User: How does an antibody hold a surface that mixes glutamates, which are costly to take out of water, with aromatic rings? That is the problem at this site on a DUF5753 domain-containing protein from the Terrabacteria group.

Target: MASLSSLFVAGPGGVMTDEVGVVTGDLELCTELSDDGKLSAAVRYEGAEEWYAVTGGSCVLADPRDHEQVHSLLLGILHRPDG

Starting Fv: VH: EVQLVESGGGLVQPGGSLRLSCAASGFDFSFATMNWVRQAPGKGLEWVGEINIKQLDYTTHYAESVKGRFTISRDDSKNSLYLQMNSLKTEDTAVYYCARIAGFVPAGSSDDDYRAPWGQGTTVTVSS VL: DIVMTQTPLSLSVTPGQPASISCKSSQSLEGLFGTNALNWVLQKPGQSPQRLIYEASNRASGVPDRFSGSGSGTDFTLKISRVEAEDVGVYYCMQNRKGLTFGQGTKLEIK

Here is the predicted structure of the unmutated complex.
Amino acid sequence: MASLSSLFVAGPGGVMTDEVGVVTGDLELCTELSDDGKLSAAVRYEGAEEWYAVTGGSCVLADPRDHEQVHSLLLGILHRPDG
Amino acid sequence: EVQLVESGGGLVQPGGSLRLSCAASGFDFSFATMNWVRQAPGKGLEWVGEINIKQLDYTTHYAESVKGRFTISRDDSKNSLYLQMNSLKTEDTAVYYCARIAGFVPAGSSDDDYRAPWGQGTTVTVSS
Amino acid sequence: DIVMTQTPLSLSVTPGQPASISCKSSQSLEGLFGTNALNWVLQKPGQSPQRLIYEASNRASGVPDRFSGSGSGTDFTLKISRVEAEDVGVYYCMQNRKGLTFGQGTKLEIK
Repeated sequence: MASLSSLFVAGPGGVMTDEVGVVTGDLELCTELSDDGKLSAAVRYEGAEEWYAVTGGSCVLADPRDHEQVHSLLLGILHRPDG
Repeated sequence: EVQLVESGGGLVQPGGSLRLSCAASGFDFSFATMNWVRQAPGKGLEWVGEINIKQLDYTTHYAESVKGRFTISRDDSKNSLYLQMNSLKTEDTAVYYCARIAGFVPAGSSDDDYRAPWGQGTTVTVSS
Repeated sequence: DIVMTQTPLSLSVTPGQPASISCKSSQSLEGLFGTNALNWVLQKPGQSPQRLIYEASNRASGVPDRFSGSGSGTDFTLKISRVEAEDVGVYYCMQNRKGLTFGQGTKLEIK
């Protein structure tokens, strides 16, 4: 199990999550890659204790070395300037 | 050292009101979802409700048994959690605890940060 | 509205012997990153509740290794490999997948 974590800012369209719906503003993205190759994404408000699953935010990686690239791509998509 | 201290309990008649307080220290209260849990004499633990952080607009959720009668609020500047209880019934007699119950803990987090102590509780007695 | 069902509700154990408590949920507790949102809480006589196990199998800090949790989905178990006198109290399972709900409690006594 490997994880990557990065701070970002979500614009007004926000990030849809399974637990609380849309979240916006100063967030942290965490992606975890399990030993069987499943990648999952979660976000939280920066500094907060609770994490929320990104709706639709999972996939299977054929190569674990792609984890960092997928994480960076997600950040680029989610860290959008002003909506 | 995380501490939660409940206060404000007492004896009240059915139909009355009471306001409980919980003073928090030893952690960043403003980033924690907070809960009230109660225990009637000789009974098990029962969740009362929760209040989310400011970024979630302090949204609250309640157990069905208390909806419409109880209101949870918080003051992050005072590290304090509150429970306003109205229209009290004899079945509301219980010890009331405030609780910080952490959710998911990411890989590599310190387990000391995951410790979720309970307070000692404050007793509410609703009777004539 | 996730219902938690514990069995047995009462358990009398000779010191040094193992004990096992079952907890079943009405819905899957599997959540974020495949973790299970299941906790075990002990309330010793005259004390406030204290957490023993989180995420089904992780011991809280300071909890002896004779306590172990297992299970996933809807079926969970707490085991005490060798019961000691200090283990007396009421054990609750608690889910935090959707809100919080507690099992009815299992009273552990030494016989």

Advisor: All structures and binding outcomes here come from computation, not measurement. Binder residues carry HC or LC, for heavy or light chain, and unprefixed residues are the target's. Numbering is sequential along each chain. Each round is compared with the working design, the best so far.

User: HC Ala32 grazes Glu49, and HC Gly103 grazes Glu50. Would HC p.Ala32Asn with HC p.Gly103Lys tighten or loosen the grip?

Advisor: Loosen it, by prediction. Both new side chains rest against those glutamates, perhaps displacing water without compensating bonds.

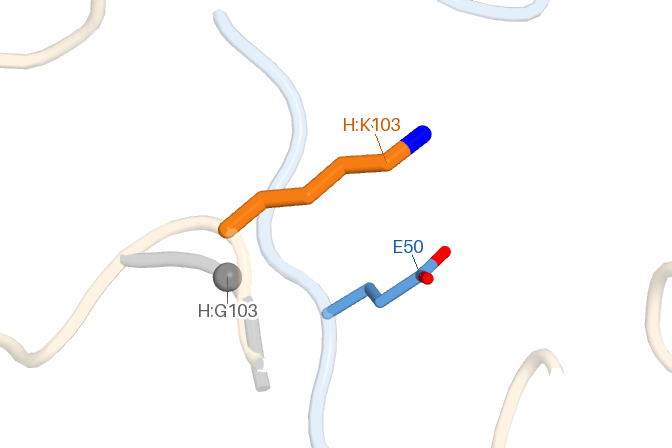
HC p.Gly103Lys beside Glu50, with the old side chain gray, the new orange and target residues blue. The close-ups each come from a single predicted structure, whose polar contacts are dashed; some don't hold up in repeat predictions, and the text doesn't count them.

User: HC Phe31 lies against Gly47 and Ala48, while LC Thr35 has no steady contact. I'm planning HC p.Phe31Gly and LC p.Thr35Arg. What happens to binding?

Advisor: Predicted binding increases, and both edits enter the working design. LC Arg35 forms a salt bridge with Glu32, while HC Gly31 keeps a backbone hydrogen bond to Glu49. The charge pair plausibly helps, though neither edit is isolated.

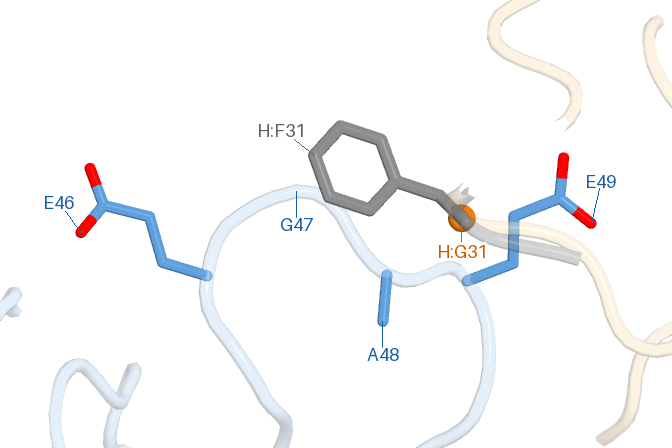
HC p.Phe31Gly beside Gly47, Ala48 and Glu49.

User: HC Pro106 sits against Cys30 and Trp51, and HC Ala107 makes backbone hydrogen bonds to Ser3 and Glu32. Does HC p.Pro106Leu with HC p.Ala107Pro weaken or strengthen the grip?

Advisor: Neither, the modelled grip is essentially unchanged. Leucine keeps both contacts. Proline, lacking an amide hydrogen, loses the bonds but leans on Glu32. A new bridge from LC Arg97 to Glu19 may compensate.

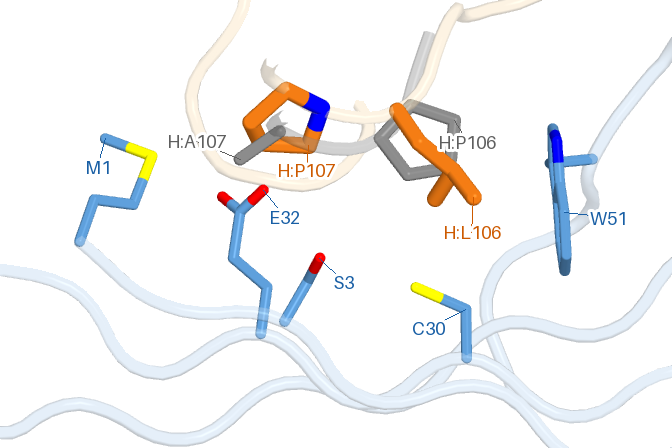
HC p.Pro106Leu and HC p.Ala107Pro beside Cys30, Glu32 and Trp51.

User: HC Phe104 skims Trp51, HC Ala107 has those backbone bonds, and LC Ala37 lacks a steady partner. How do HC p.Phe104Ile, HC p.Ala107Pro and LC p.Ala37Ser change affinity?

Advisor: They probably leave predicted affinity unchanged. Isoleucine still skims Trp51, serine stays unengaged, and proline again swaps hydrogen bonds for contact with Glu32, possibly an even trade.

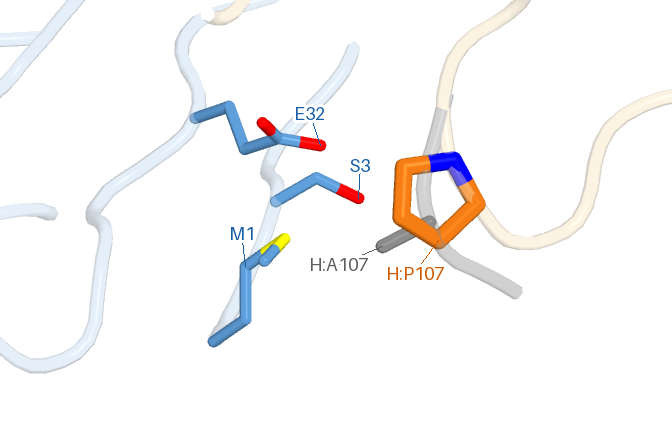
HC p.Ala107Pro beside Met1, Ser3 and Glu32.

User: HC Gln55 touches Tyr45, HC Pro106 meets Cys30 and Trp51, and HC Ala107 bonds to Ser3 and Glu32. Where does a variant with HC p.Gln55Leu, HC p.Pro106His and HC p.Ala107His stand?

Advisor: Behind the working design in predicted binding. Leucine keeps Tyr45, but HC Ile53 loses it, and the histidines only brush Trp51 and Glu32. They may fit poorly, despite new backbone bonds nearby to Glu50 and Trp51.

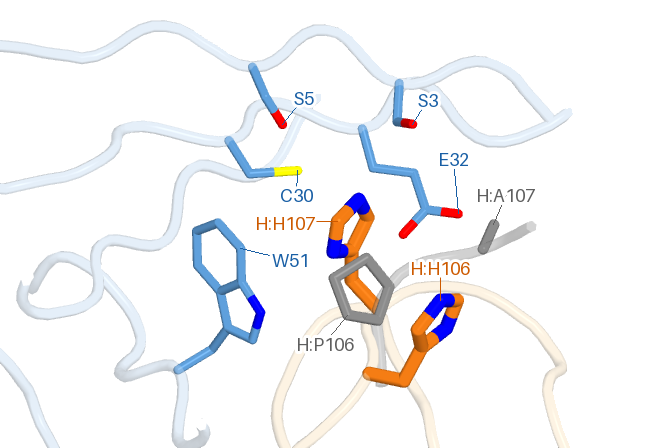
HC p.Pro106His and HC p.Ala107His near Glu32 and Trp51, with the old binder overlaid on the new pose.

User: HC Asp28 grazes Gly47, HC Val105 grazes Glu32, and LC Leu32 nestles against Ala42, Trp51 and Ala53. Are HC p.Asp28Gln, HC p.Val105Thr and LC p.Leu32Phe expected to increase affinity?

Advisor: No; no change is expected. Both HC replacements remain peripheral. Phenylalanine loses Trp51, perhaps offset by LC Arg97 pairing with Glu19.

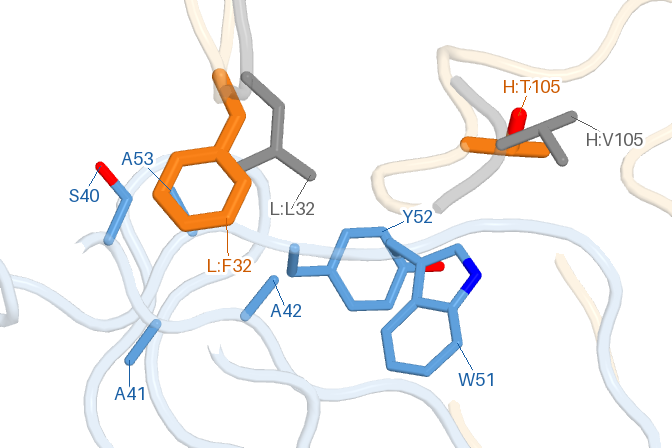
LC p.Leu32Phe and HC p.Val105Thr beside Ala42, Trp51 and Ala53.

User: HC Ala32 just reaches Glu49, and LC Leu32 has that same nonpolar patch. Would HC p.Ala32His with LC p.Leu32Ile tighten or loosen the grip?

Advisor: Loosen it, as modelled. Isoleucine exchanges Ala42 for Tyr52. Histidine hydrogen-bonds to Glu49, while HC Arg100 loses its bridge to that glutamate. That loss may outweigh a gained bridge between LC Arg97 and Glu19.

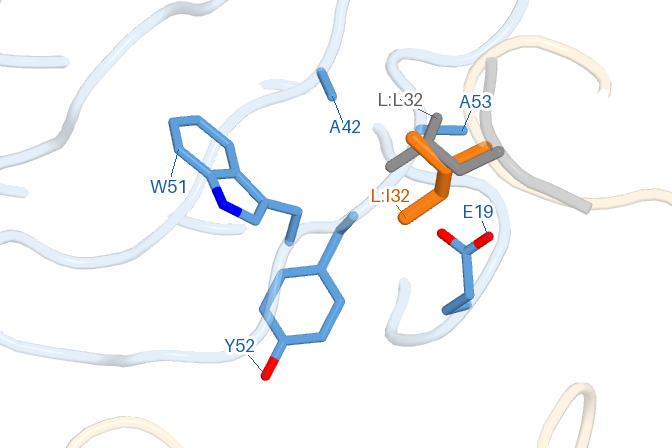
LC p.Leu32Ile beside Trp51, Tyr52 and Ala53.

User: HC Asn52 brushes Glu50, and HC Ala107 bonds to Ser3 and Glu32. I'm planning HC p.Asn52Gly and HC p.Ala107Leu. What happens to binding?

Advisor: Computed binding stays put. Glycine makes no steady contact, while leucine keeps the backbone bonds and adds contact with Met1 and Ala2. Covering the target's terminus may be worth little.

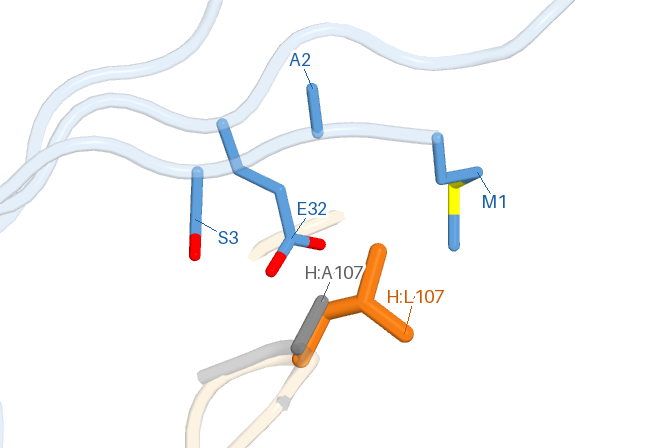
HC p.Ala107Leu beside Met1, Ala2, Ser3 and Glu32.

User: HC Val105 skims Glu32, HC Tyr114 lacks steady contact, and LC Phe33 spans Cys30, Glu32, Ser40 and Ala42. Do HC p.Val105Tyr, HC p.Tyr114Val and LC p.Phe33Ile weaken or strengthen the grip?

Advisor: They weaken the predicted grip. HC Tyr105 gains Trp51 and HC Val114 stays unengaged, but LC Ile33 loses Cys30 and Ala42. A broad ring probably covers these strands better, though the other edits may contribute.

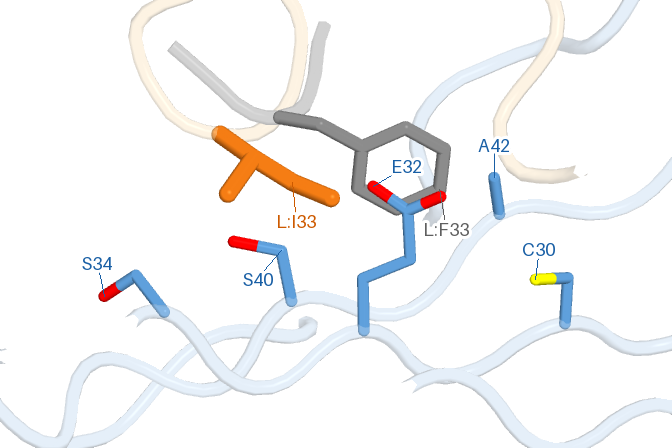
LC p.Phe33Ile beside Cys30, Glu32, Ser40 and Ala42.

User: LC Leu32 touches Ala42, Trp51 and Ala53, while LC Asn96 and LC Arg97 have no steady partners. How do LC p.Leu32Val, LC p.Asn96Arg and LC p.Arg97Lys change affinity?

Advisor: They probably raise it, by prediction, and all three carry forward. Valine trades Ala42 for Tyr52, lysine stays unpaired, and LC Arg96 bridges to Glu50. Pairing another carboxylate is the likeliest reason, although it is not tested alone.

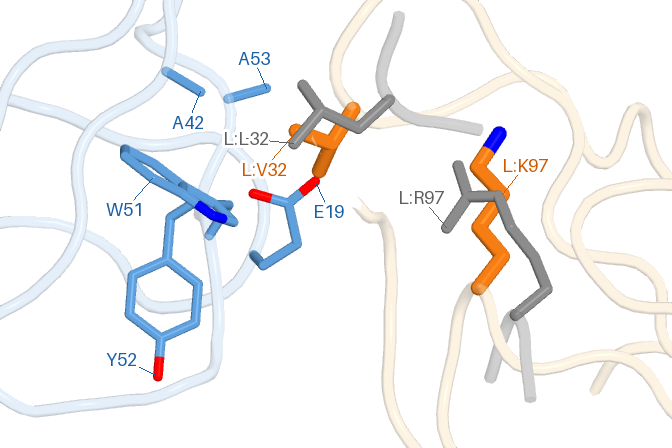
LC p.Leu32Val and LC p.Arg97Lys beside Glu19, Trp51 and Tyr52.

User: HC Gly31 bonds to the Glu49 backbone, and HC Gly103 grazes Glu50. Where does HC p.Gly31Trp with HC p.Gly103Lys stand?

Advisor: Behind the working design in computed binding. Tryptophan reaches Tyr45, Gly47 and Ala48, and lysine adds a backbone bond to Glu50. However, HC Ile53 loses Tyr45, HC Pro106 loses Cys30 and HC Ala107 loses Met1, suggesting that the bulk displaces neighbouring loops.

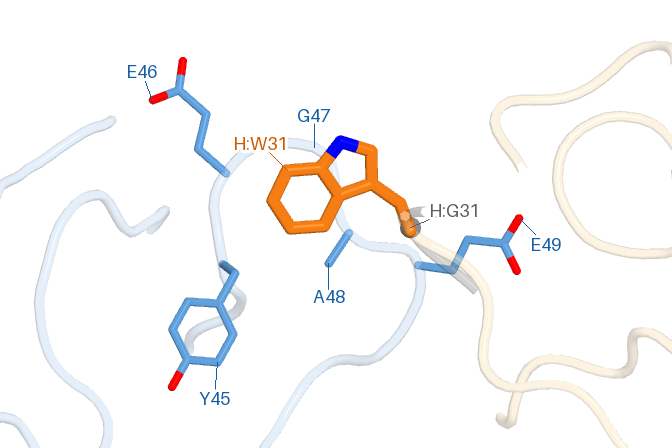
HC p.Gly31Trp beside Tyr45, Gly47 and Ala48.

User: LC Val32 contacts Trp51, Tyr52 and Ala53, while LC Arg35 touches Met1 and pairs with Glu32. Are LC p.Val32Tyr and LC p.Arg35Tyr expected to increase affinity?

Advisor: No; a decrease is expected. LC Tyr32 retains only Ala53, and LC Tyr35 merely brushes Met1 and Glu32. Losing both the aromatic partners and the salt bridge probably matters.

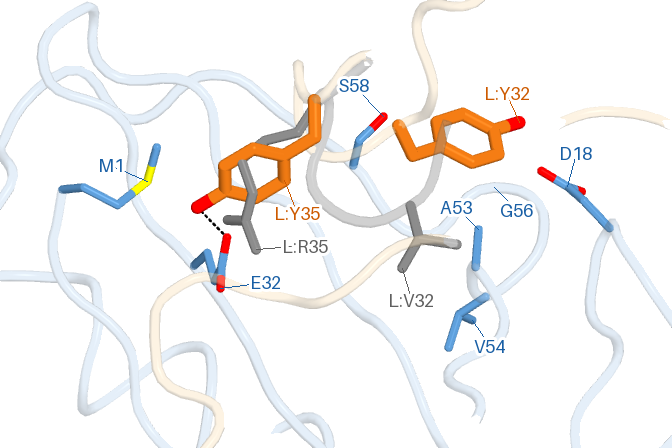
LC p.Val32Tyr and LC p.Arg35Tyr near Met1, Glu32 and Ala53, with the old binder overlaid on the new pose.

User: HC Asp28 skims Gly47 and Glu49, and HC Ser109 has no lasting contact. Would HC p.Asp28Thr with HC p.Ser109Tyr tighten or loosen the grip?

Advisor: Neither, likely, as modelled. Threonine grazes Gly47, while tyrosine meets Trp51 and hydrogen-bonds to Ser5 and Glu28. These added contacts don't explain the flat result.

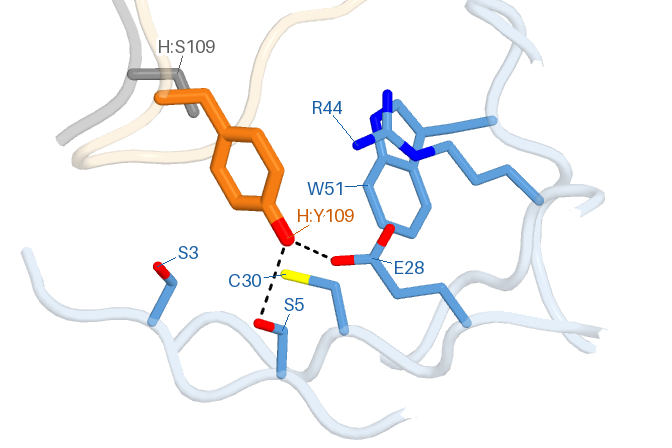
HC p.Ser109Tyr beside Ser5, Glu28 and Trp51.

User: HC Gln55 rests on Tyr45, and LC Arg35 engages Met1 and Glu32. I'm planning HC p.Gln55Glu and LC p.Arg35Tyr. What happens to binding?

Advisor: Predicted binding decreases. Both replacements keep those neighbours, but the salt bridge disappears. Removing a positive charge and adding a negative one probably suits this acidic surface poorly.

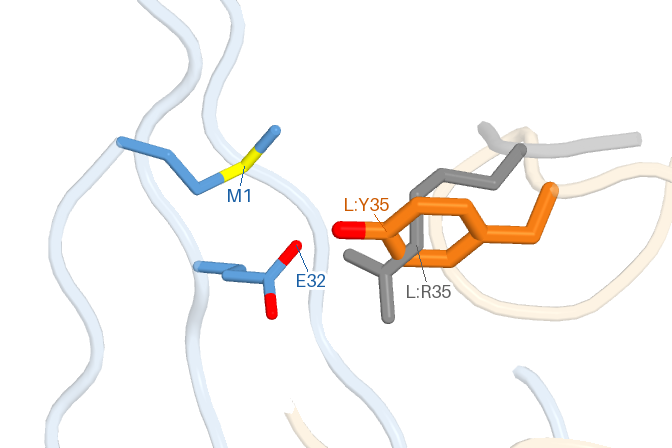
LC p.Arg35Tyr beside Met1 and Glu32.

User: HC Ala32 and HC Asp113 brush Glu49, while LC Arg96 pairs with Glu50. Do HC p.Ala32Lys, HC p.Asp113Lys and LC p.Arg96Lys weaken or strengthen the grip?

Advisor: They weaken the computed grip. LC Lys96 preserves the bridge, but HC Lys32 presses on Glu49 without forming one, and HC Lys113 approaches Arg44. Crowding and like-charge repulsion are plausible causes.

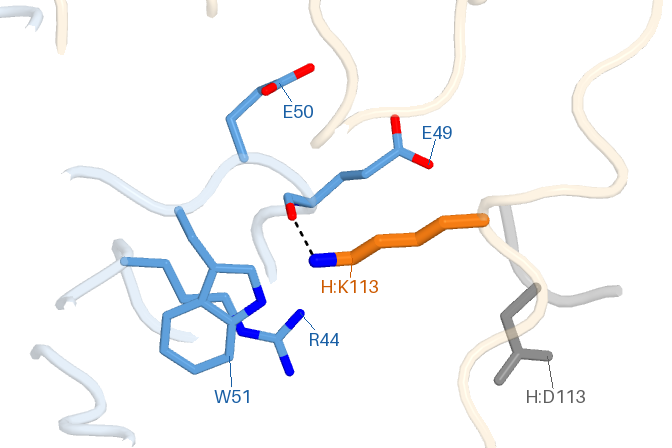
HC p.Asp113Lys beside Arg44 and Glu49.

User: HC Phe104 skims Trp51, and HC Asp113 skims Glu49. How do HC p.Phe104Ile and HC p.Asp113Asn change affinity?

Advisor: They probably raise predicted affinity, and both are kept. Isoleucine still only grazes Trp51, and asparagine has no steady contact. Since the isoleucine also appears in a neutral round, relieving repulsion near Glu49 seems the likelier cause, though that remains an inference.

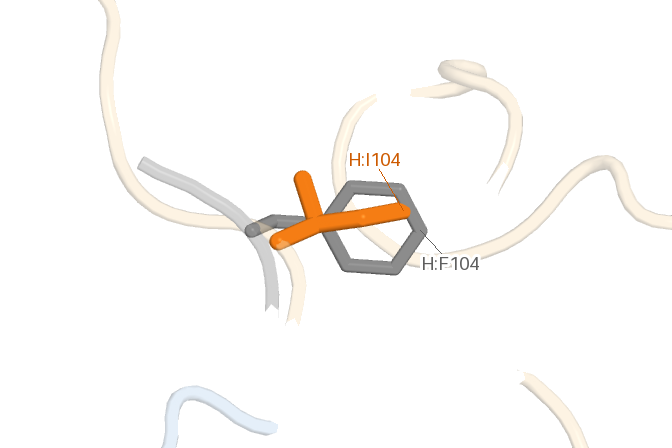
HC p.Phe104Ile, with no target residue near enough to draw.

User: Which design ranks highest overall?

Advisor: The one combining HC p.Phe31Gly, HC p.Phe104Ile, HC p.Asp113Asn, LC p.Leu32Val, LC p.Thr35Arg, LC p.Asn96Arg and LC p.Arg97Lys. It ranks far above the start in predicted binding, with a confidently modelled interface.

Its sequence: VH: EVQLVESGGGLVQPGGSLRLSCAASGFDFSGATMNWVRQAPGKGLEWVGEINIKQLDYTTHYAESVKGRFTISRDDSKNSLYLQMNSLKTEDTAVYYCARIAGIVPAGSSDDNYRAPWGQGTTVTVSS VL: DIVMTQTPLSLSVTPGQPASISCKSSQSLEGVFGRNALNWVLQKPGQSPQRLIYEASNRASGVPDRFSGSGSGTDFTLKISRVEAEDVGVYYCMQRKKGLTFGQGTKLEIK

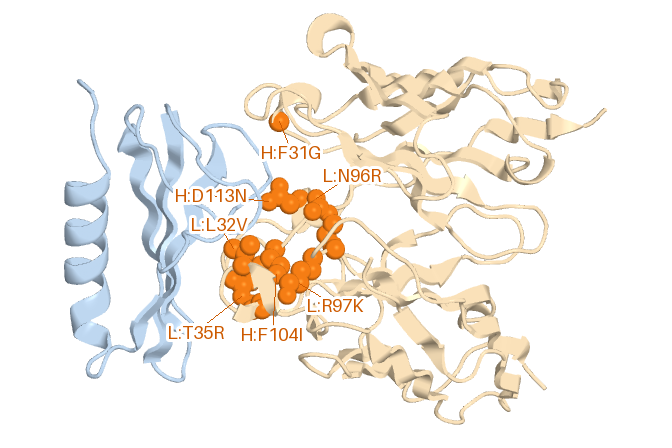
The whole final complex, with the target pale blue, the binder pale orange and side chains differing from the start as orange spheres.

User: What does this target want from a binder?

Advisor: The predictions favor well-placed positive charges: LC Arg35 against Glu32, LC Arg96 against Glu50 and HC Arg100 against Glu49. They also favor an aromatic LC Phe33 across Cys30 and Ala42, and compact nonpolar LC Val32, HC Val105 and HC Pro106 around Trp51. HC Ile53, HC Gln55 and HC Leu56 cover Tyr45, while HC Gly31 and HC Ala107 supply backbone hydrogen bonds.

Because the edits come in groups, the warnings are tentative. The predictions favor keeping HC Ala32 and HC Gly103 small, and HC position 113 neutral between Glu49 and Arg44. They argue against histidines at HC 106 and 107, and against giving up an established salt bridge for a bulky ring.